Designing a minibinder for a rhodanese domain-containing protein

The target is a rhodanese domain-containing protein from Eubacteriales.

Target sequence: MEKKMIFGKRLALALTVTLTLVLSGCGSSSTTGQPTPTTPATNTASNSTPDSPSKEIKDFKYYTADQLKQAIEKKTPLQIVDIQVEAEYNAHHIQGVIPTYAYPVKTDEEKAKLAKVLPELKASQDPIVVVCPKGGGGAKSAIQYLADQGIAESRLLILKKGQAGWPYAELLTK

Starting binder sequence: GEEDDEDDEDDEDLEDMVYRARQFLRENGINNPERVKEAIRIFKRMYRRFKRRGGSSSSDYDELMRRFKRIIKALLNN

Here is the predicted structure of the unmutated complex.
């Protein structure tokens, strides 16, 4: 029963830090999440084709409130990223979300708040559902930012109608 | 007035920014409806000028919000 919280989740939670130490090397750092990239060619030097520039996303994928409710009840693997500002998050939020307080994800400060959960998101391949106040532009900005930071676009969905459209009070908490 | 909001906004970005501006007003105890309406009119004017001048980067949005926050703090000192 390792101190997994020390090696993994806790460190991610202490994003403010920094220091890191932990990775100080006690053997196999838990970053084994990176596969052995046996890319055959060593032409890494020629990998600089600009064929995958950061691209504006125009077609967004959605979960309805019913779909998300079912996923939560069935314990379907997924991550739910809540971008509501802190006061609205504290008033109520869907149980199990990862809070960020980043809405509407336009300023550098807001983007930095979303960046704090990137390590946790990158440690998984599960779908990510973004919850914003209304399911509109702030959620789209969050999706674009996460994709720009390397999260696979196929993982990224928006909760349709956002927190405001969520009708299942039994799945809300404070 | 039923036409107070003649600058109807279809811009999703403006909607988000106005929503955030309203949140800042509430966080700072500015709840009087007429003061909120006036602060939001000022914010919308600031936002539209900002976009006309080519505002688009996240640091541009930082400056827009920083200026609006200064106005909020001035309202609190009255």
């Amino acid at each position: 029963m390792e101190k997994k919280m020390i090696f993994g989740k806790r460190l991610a939670l202490a994003l403010t830090v920094t220091l890191t130490l932990v990775l100080s090397g006690c053997g196999s750092s838990s970053t084994t999440g990176q596969p052995t990239p046996t890319t055959p060619a060593t032409n890494t030097a020629s990998n600089s084709t600009p064929d995958s520039p950061s691209k504006e996303i125009k077609d967004f994928k959605y979960y309805t409130a019913d779909q998300l409710k079912q996923a939560i009840e069935k314990k379907t693997p997924l991550q739910i990223v809540d971008i509501q500002v802190e006061a609205e998050y504290n008033a109520h939020h869907i149980q199990g979300v990862i809070p960020t307080y980043a809405y509407p994800v336009k300023t550098d400060e807001e983007k930095a708040k979303l960046a704090k959960v990137l390590p946790e998101l990158k440690a998984s391949q599960d779908p990510i559902v973004v919850v914003c106040p209304k399911g509109g532009g702030g959620a789209k900005s969050a999706i674009q930012y996460l994709a720009d930071q390397g999260i696979a676009e196929s993982r990224l969905l928006i909760l349709k109608k956002g927190q405001a459209g969520w009708p299942y009070a039994e799945l809300l908490t404070k | 007035g039923e036409e107070d909001d003649e600058d109807d906004e279809d811009d999703e970005d403006l909607e988000d920014m106005v929503y955030r501006a309203r949140q800042f007003l509430r966080e700072n105890g500015i709840n009087n409806p007429e003061r909120v309406k006036e602060a939001i009119r000022i914010f919308k004017r600031m936002y539209r000028r900002f976009k006309r001048r080519g505002g688009s980067s996240s640091s541009d949005y930082d400056e827009l919000m920083r200026r609006f926050k200064r106005i909020i703090k001035a309202l609190l000192n009255n």

All structures and binding effects here are computed rather than measured, and they could be mistaken.

If Y19W/R20L/K69Y were made in the binder, would binding suffer? Yes, severely, the prediction says, and no reliable pose emerges. Y19 originally hydrogen-bonds to target E88 and lies against Y103, P133 and K134, while R20 rests on target V85, Y103 and P104. Tryptophan lacks tyrosine's hydroxyl and leucine is shorter than arginine, so either could spoil the fit. K69 has no lasting contact.

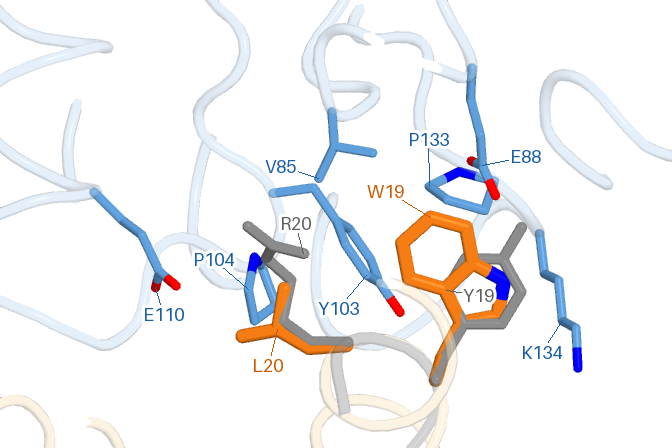
Y19W/R20L overlaid on the earlier pose near target E88, Y103 and P104, with old side chains gray, new ones orange and target residues blue. Only one of the repeated predictions is pictured each time, with dashes for its possible hydrogen bonds; the text follows the consensus of the predictions, so the two can differ.

How would you describe the impact of D62K/L75M on binding? Negative, in the model. Binder D62 hydrogen-bonds to target T107 and the backbone of D108 and E109, whereas lysine only leans on T107. The binder shifts, and its Y61 leaves T107. Lysine might seem suited to this acidic patch, but it cannot accept hydrogen bonds as aspartate does. Neither residue at 75 makes steady contact.

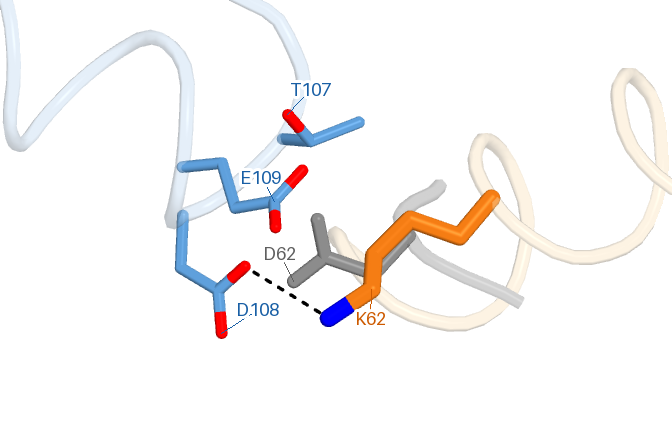
D62K beside target T107, D108 and E109.

What does E15A/D62K do to affinity? It lowers predicted affinity sharply, leaving no dependable pose. Binder E15 has no steady partner, so the contacts do not explain why this candidate fares worse than the previous one with K62.

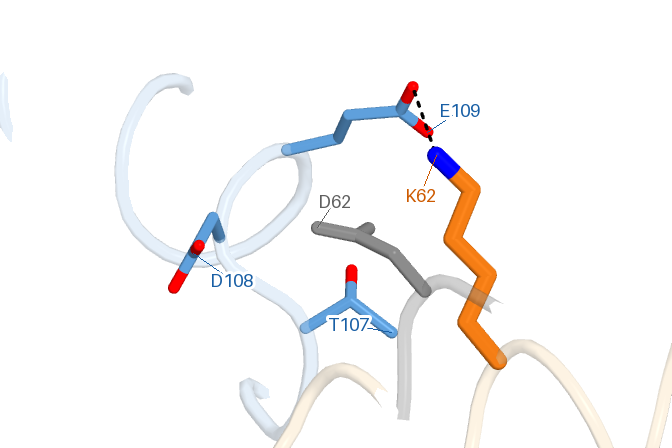
D62K near target residues T107 to E109.

Can you tell me whether Q23V/N77A improves or worsens binding? It is predicted to improve it, and this becomes the best design so far. Binder Q23 touches target V85 and hydrogen-bonds to E88; valine keeps only V85, plausibly a good nonpolar match. As the pose adjusts, binder D16 gains a hydrogen bond to the target's G137 backbone and D62 loses one to T107. A77 makes no steady contact, but its share of the gain cannot be separated.

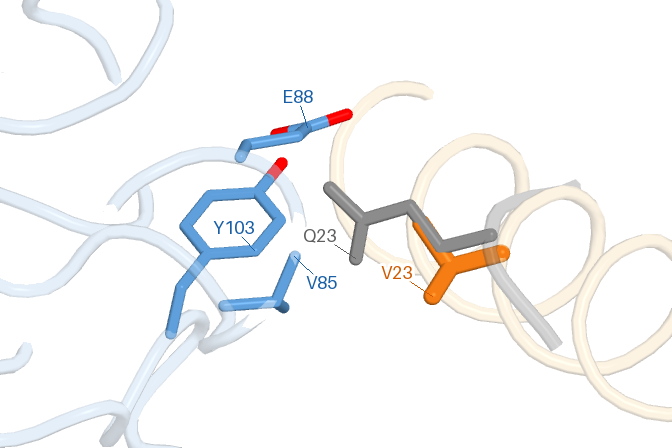
Q23V beside target V85, E88 and Y103.

If E12K/E15Q/D62N were made, would binding suffer? Yes, heavily, by the calculation, which cannot place the binder reliably. E12 forms a salt bridge with target K140, and lysine would turn that attraction into repulsion. Binder E15 only grazes target Y103. Asparagine at 62 would remove a like-charge pairing with target D108, but any benefit is hidden in this combination.

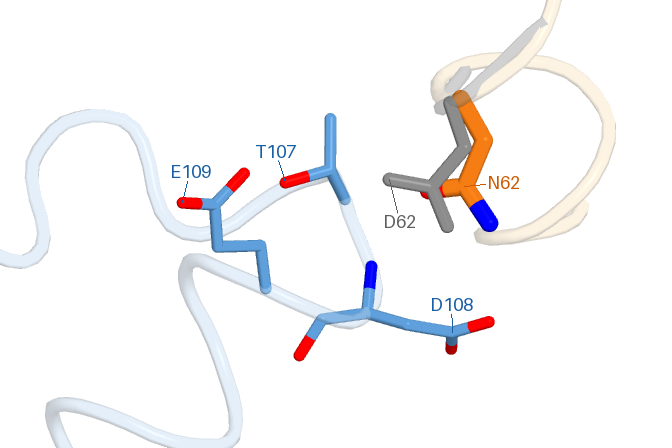
D62N overlaid on the earlier pose near target T107, D108 and E109.

How would you describe the impact of D16H/R20F/S59K? Strongly negative, the model suggests, with no trustworthy pose. Binder D16 nestles against target Y103, P104 and G137, hydrogen-bonding to Y103 and the backbone of G137 and G138. A bulkier histidine probably cannot reproduce this network. The candidate also puts a rigid ring where R20 meets target P104 and alters S59, which brushes target D108, so the cause is uncertain.

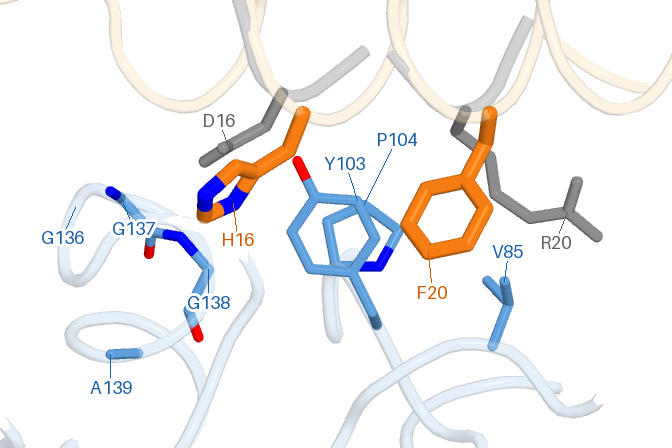
D16H/R20F overlaid on the earlier pose near target Y103, P104, G137 and G138.

What does D13E/V23N/D62K do to affinity? Computed affinity falls steeply, and the pose becomes uncertain. Glutamate keeps the charge that pairs binder D13 with target K106, but lengthens its reach. Asparagine puts a polar group against target V85, and lysine gives up D62's hydrogen bond to the target's D108 backbone. Any of these could contribute.

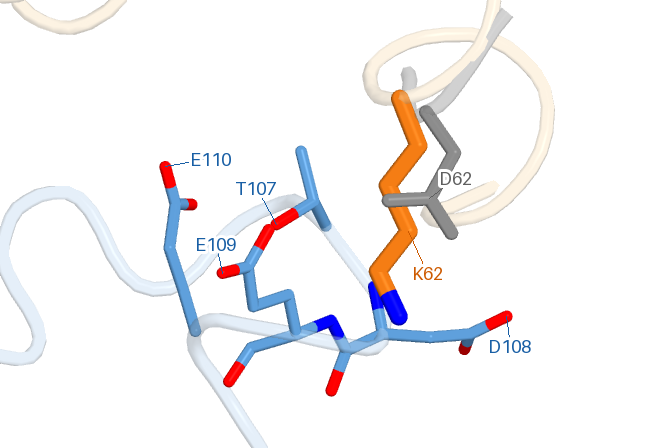
D62K overlaid on the earlier pose near target T107 to E110.

Does E3F/D62K improve or worsen binding? It is predicted to worsen it greatly, with no settled pose. Binder E3 sits in a loop without a steady partner, so the only direct contacts at stake are D62's with target T107 and D108.

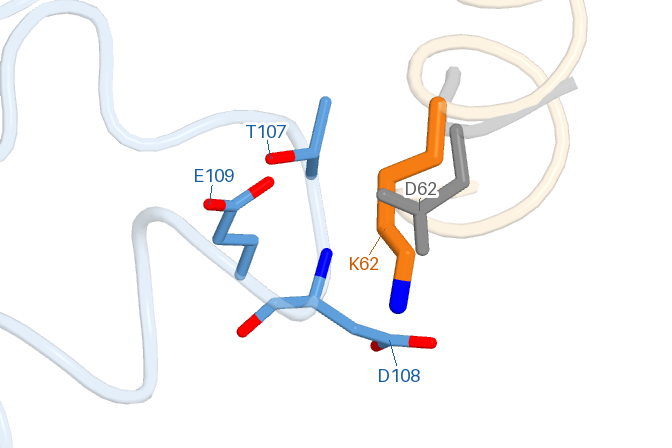
D62K set on the earlier pose beside target T107, D108 and E109.

If E3F/E6D/D62K were made, would binding suffer? Yes, the modelled loss is again large and the placement unreliable. E6 is another binder loop residue with no lasting contact, and shortening it does not rescue the previous pair.

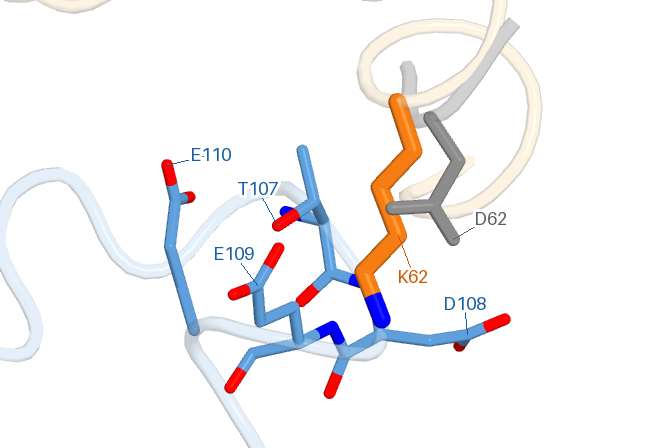
D62K set on the earlier pose beside target T107, D108, E109 and E110.

How would you describe the impact of D8P/E63R/N78Q? Positive, according to the prediction, and all three changes join Q23V/N77A in the best design so far. None of these positions holds the target steadily before or after, and binder D16 even loses its bond to the target's G137 backbone, so contacts do not explain the gain. The binder becomes less negative overall, which might matter near the target's acidic residues.

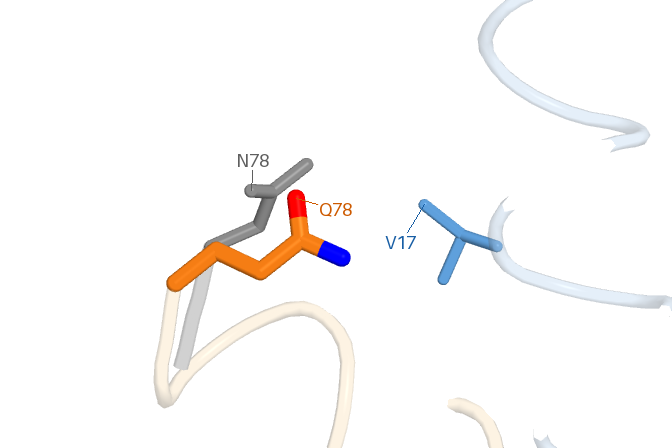
N78Q near target V17, with the old binder overlaid on the new pose.

What does E3F/M17Q do to affinity? It lowers it in the model. Binder M17 lies against target K106, while glutamine only skims K106 and P104. The pose shifts, bringing binder R20 against target E110, and F3 finds no steady partner. Methionine may suit the hydrocarbon stem of K106 better than a polar amide does.

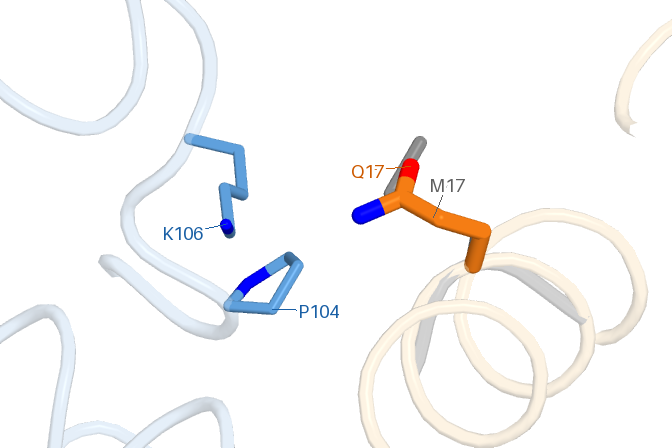
M17Q near target P104 and K106, with the old binder overlaid on the new pose.

Can you tell me whether E15D/R67E improves or worsens binding? The prediction is that it worsens it. Shortening binder E15 removes a glancing touch on target Y103, position 67 has no steady contact either way, and binder D13 gains contact with target K106. These small differences do not account for the decline; the added negative charge or a less stable helix might.

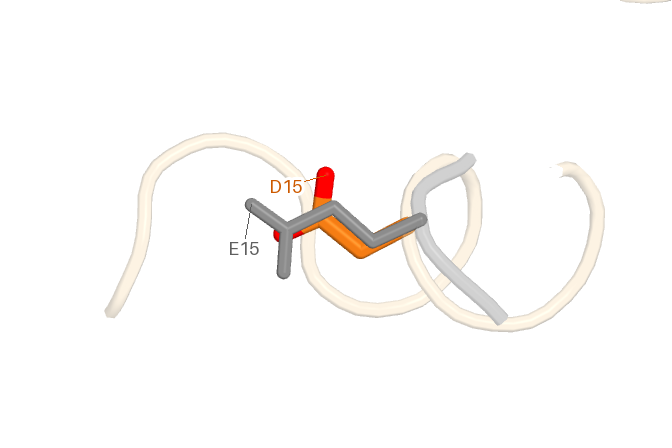
E15D, with no target residue close enough to be drawn.

If I42H/Y61E were made, would binding suffer? Yes, badly, in a prediction that yields no convincing pose. Binder Y61 rests on target K106 and T107, and glutamate would replace that broad ring with a charge near the acidic stretch. I42, on the binder's second helix, has no lasting target contact, though histidine there could disturb the fold.

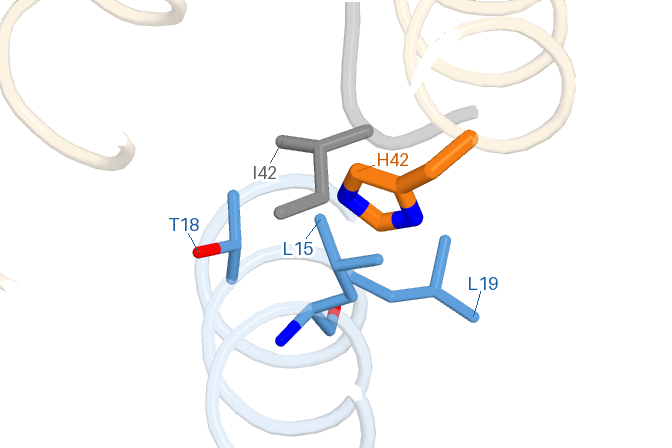
I42H with target L15, T18 and L19.

How would you describe the impact of E12N/D13L/S59N? Very negative, as computed, with the pose left in doubt. Binder E12 and D13 form salt bridges with target K140 and K106 respectively, and neutral replacements can keep neither. That seems a likelier cause than changing S59, which hardly reaches target D108.

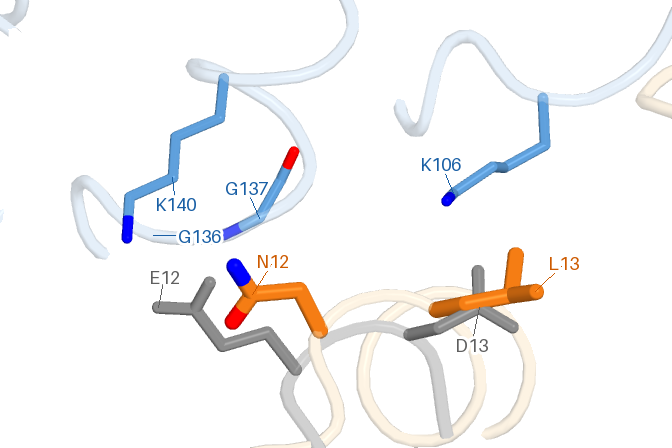
E12N/D13L overlaid on the earlier pose near target K106, G136, G137 and K140.

What does M17Q/D62K do to affinity? Predicted affinity drops a long way, and no firm pose remains. The changes affect both binding helices at once, where M17 meets target K106 and D62 meets T107 and D108, which may leave too little to hold the binder in place.

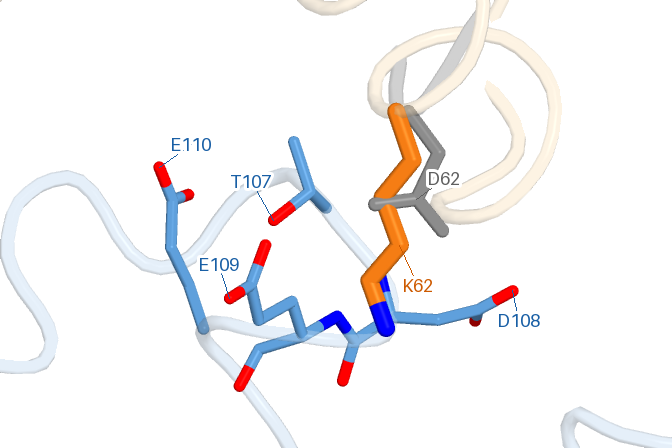
D62K overlaid on the earlier pose by target residues T107 to E110.

Does E2L/E3F improve or worsen binding? Neither; it looks neutral in the model and is not carried forward. These binder loop positions have no steady contact as acids or as hydrophobic residues, although the pose shifts and binder E9 approaches the like-charged target E56. Tolerance of F3 here suggests that its companion changes drove the earlier losses.

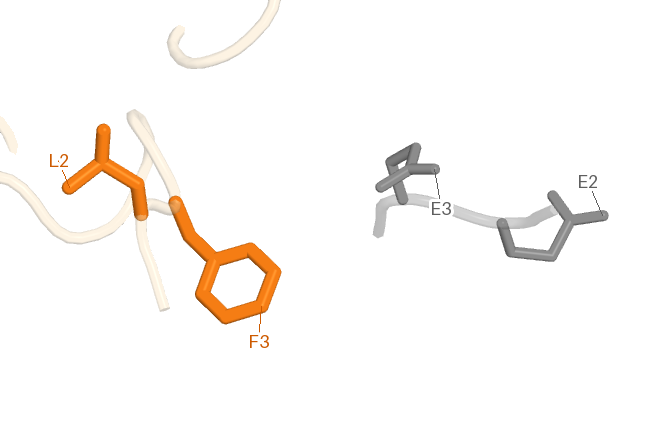
E2L/E3F with the old binder overlaid on the new pose and no target residue close enough to be drawn.

If E2L/M17Q/D62K were made, would binding suffer? Yes, a large loss is predicted, again without a reliable pose. Leucine at binder position 2, outside the interface, does not make up for altering the contacts of M17 and D62 along target K106 to D108.

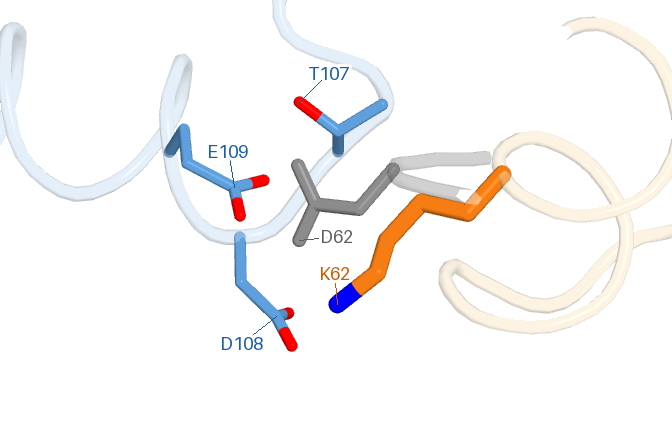
D62K next to target T107, D108 and E109.

How would you describe the impact of S58H/R63Q? Deeply negative, the calculation indicates, with no credible pose. Binder S58 tucks against target T107, D108 and K111 and hydrogen-bonds to D108, in a space that may be too tight for histidine. R63 has no steady contact, but it belongs to an earlier gain, so its removal could also count.

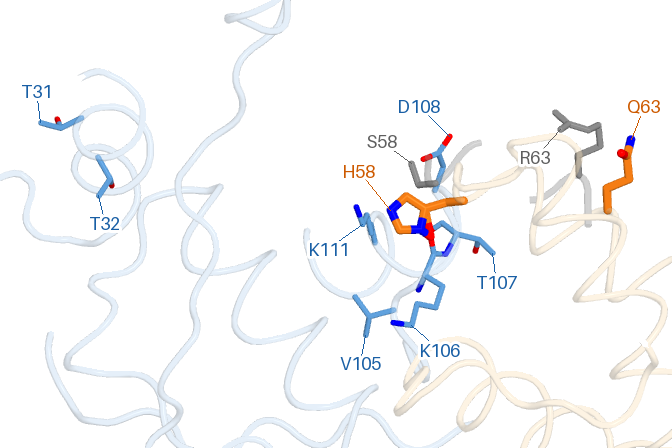
S58H/R63Q with target K106, T107, D108 and K111.

The best design overall carries D8P/Q23V/E63R/N77A/N78Q. It is predicted to bind far better than the start, with a confidently modelled interface.

Final binder sequence: GEEDDEDPEDDEDLEDMVYRARVFLRENGINNPERVKEAIRIFKRMYRRFKRRGGSSSSDYDRLMRRFKRIIKALLAQ

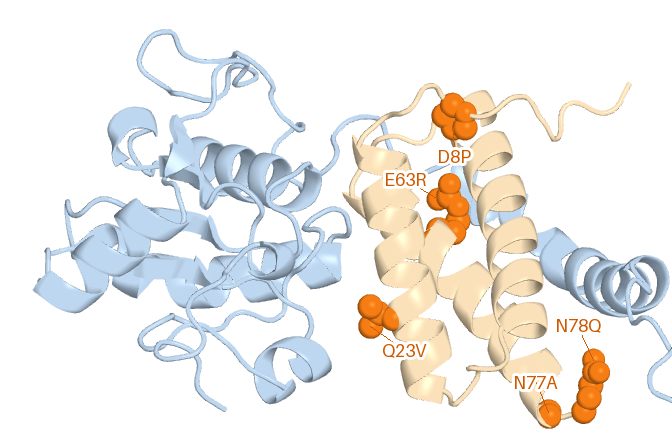
The final complex, with the target pale blue, the binder pale orange and side chains that differ from the start as orange spheres.

What does this target want from a binder? On the first helix, the predictions favor acids at 12 and 13 for target K140 and K106, and a compact aspartate at 16 for Y103 and the G138 backbone. The best design also keeps methionine at 17 against target K106, tyrosine at 19 and arginine at 26 for E88, arginine at 20 on P104, and a small nonpolar valine at 23 on V85. On the third helix, the predictions favor a small hydrogen-bonding serine at 58, an aromatic ring at 61 and aspartate at 62, together covering target K106 to D108.

They argue against removing the salt-bridging acids, putting bulk at 16 or 58, or making 17 polar. Every candidate with lysine at 62 is predicted to bind worse, despite the nearby target acids, which suggests that backbone hydrogen bonding matters more there than matching charges. Since every change came with others, these preferences remain inferences.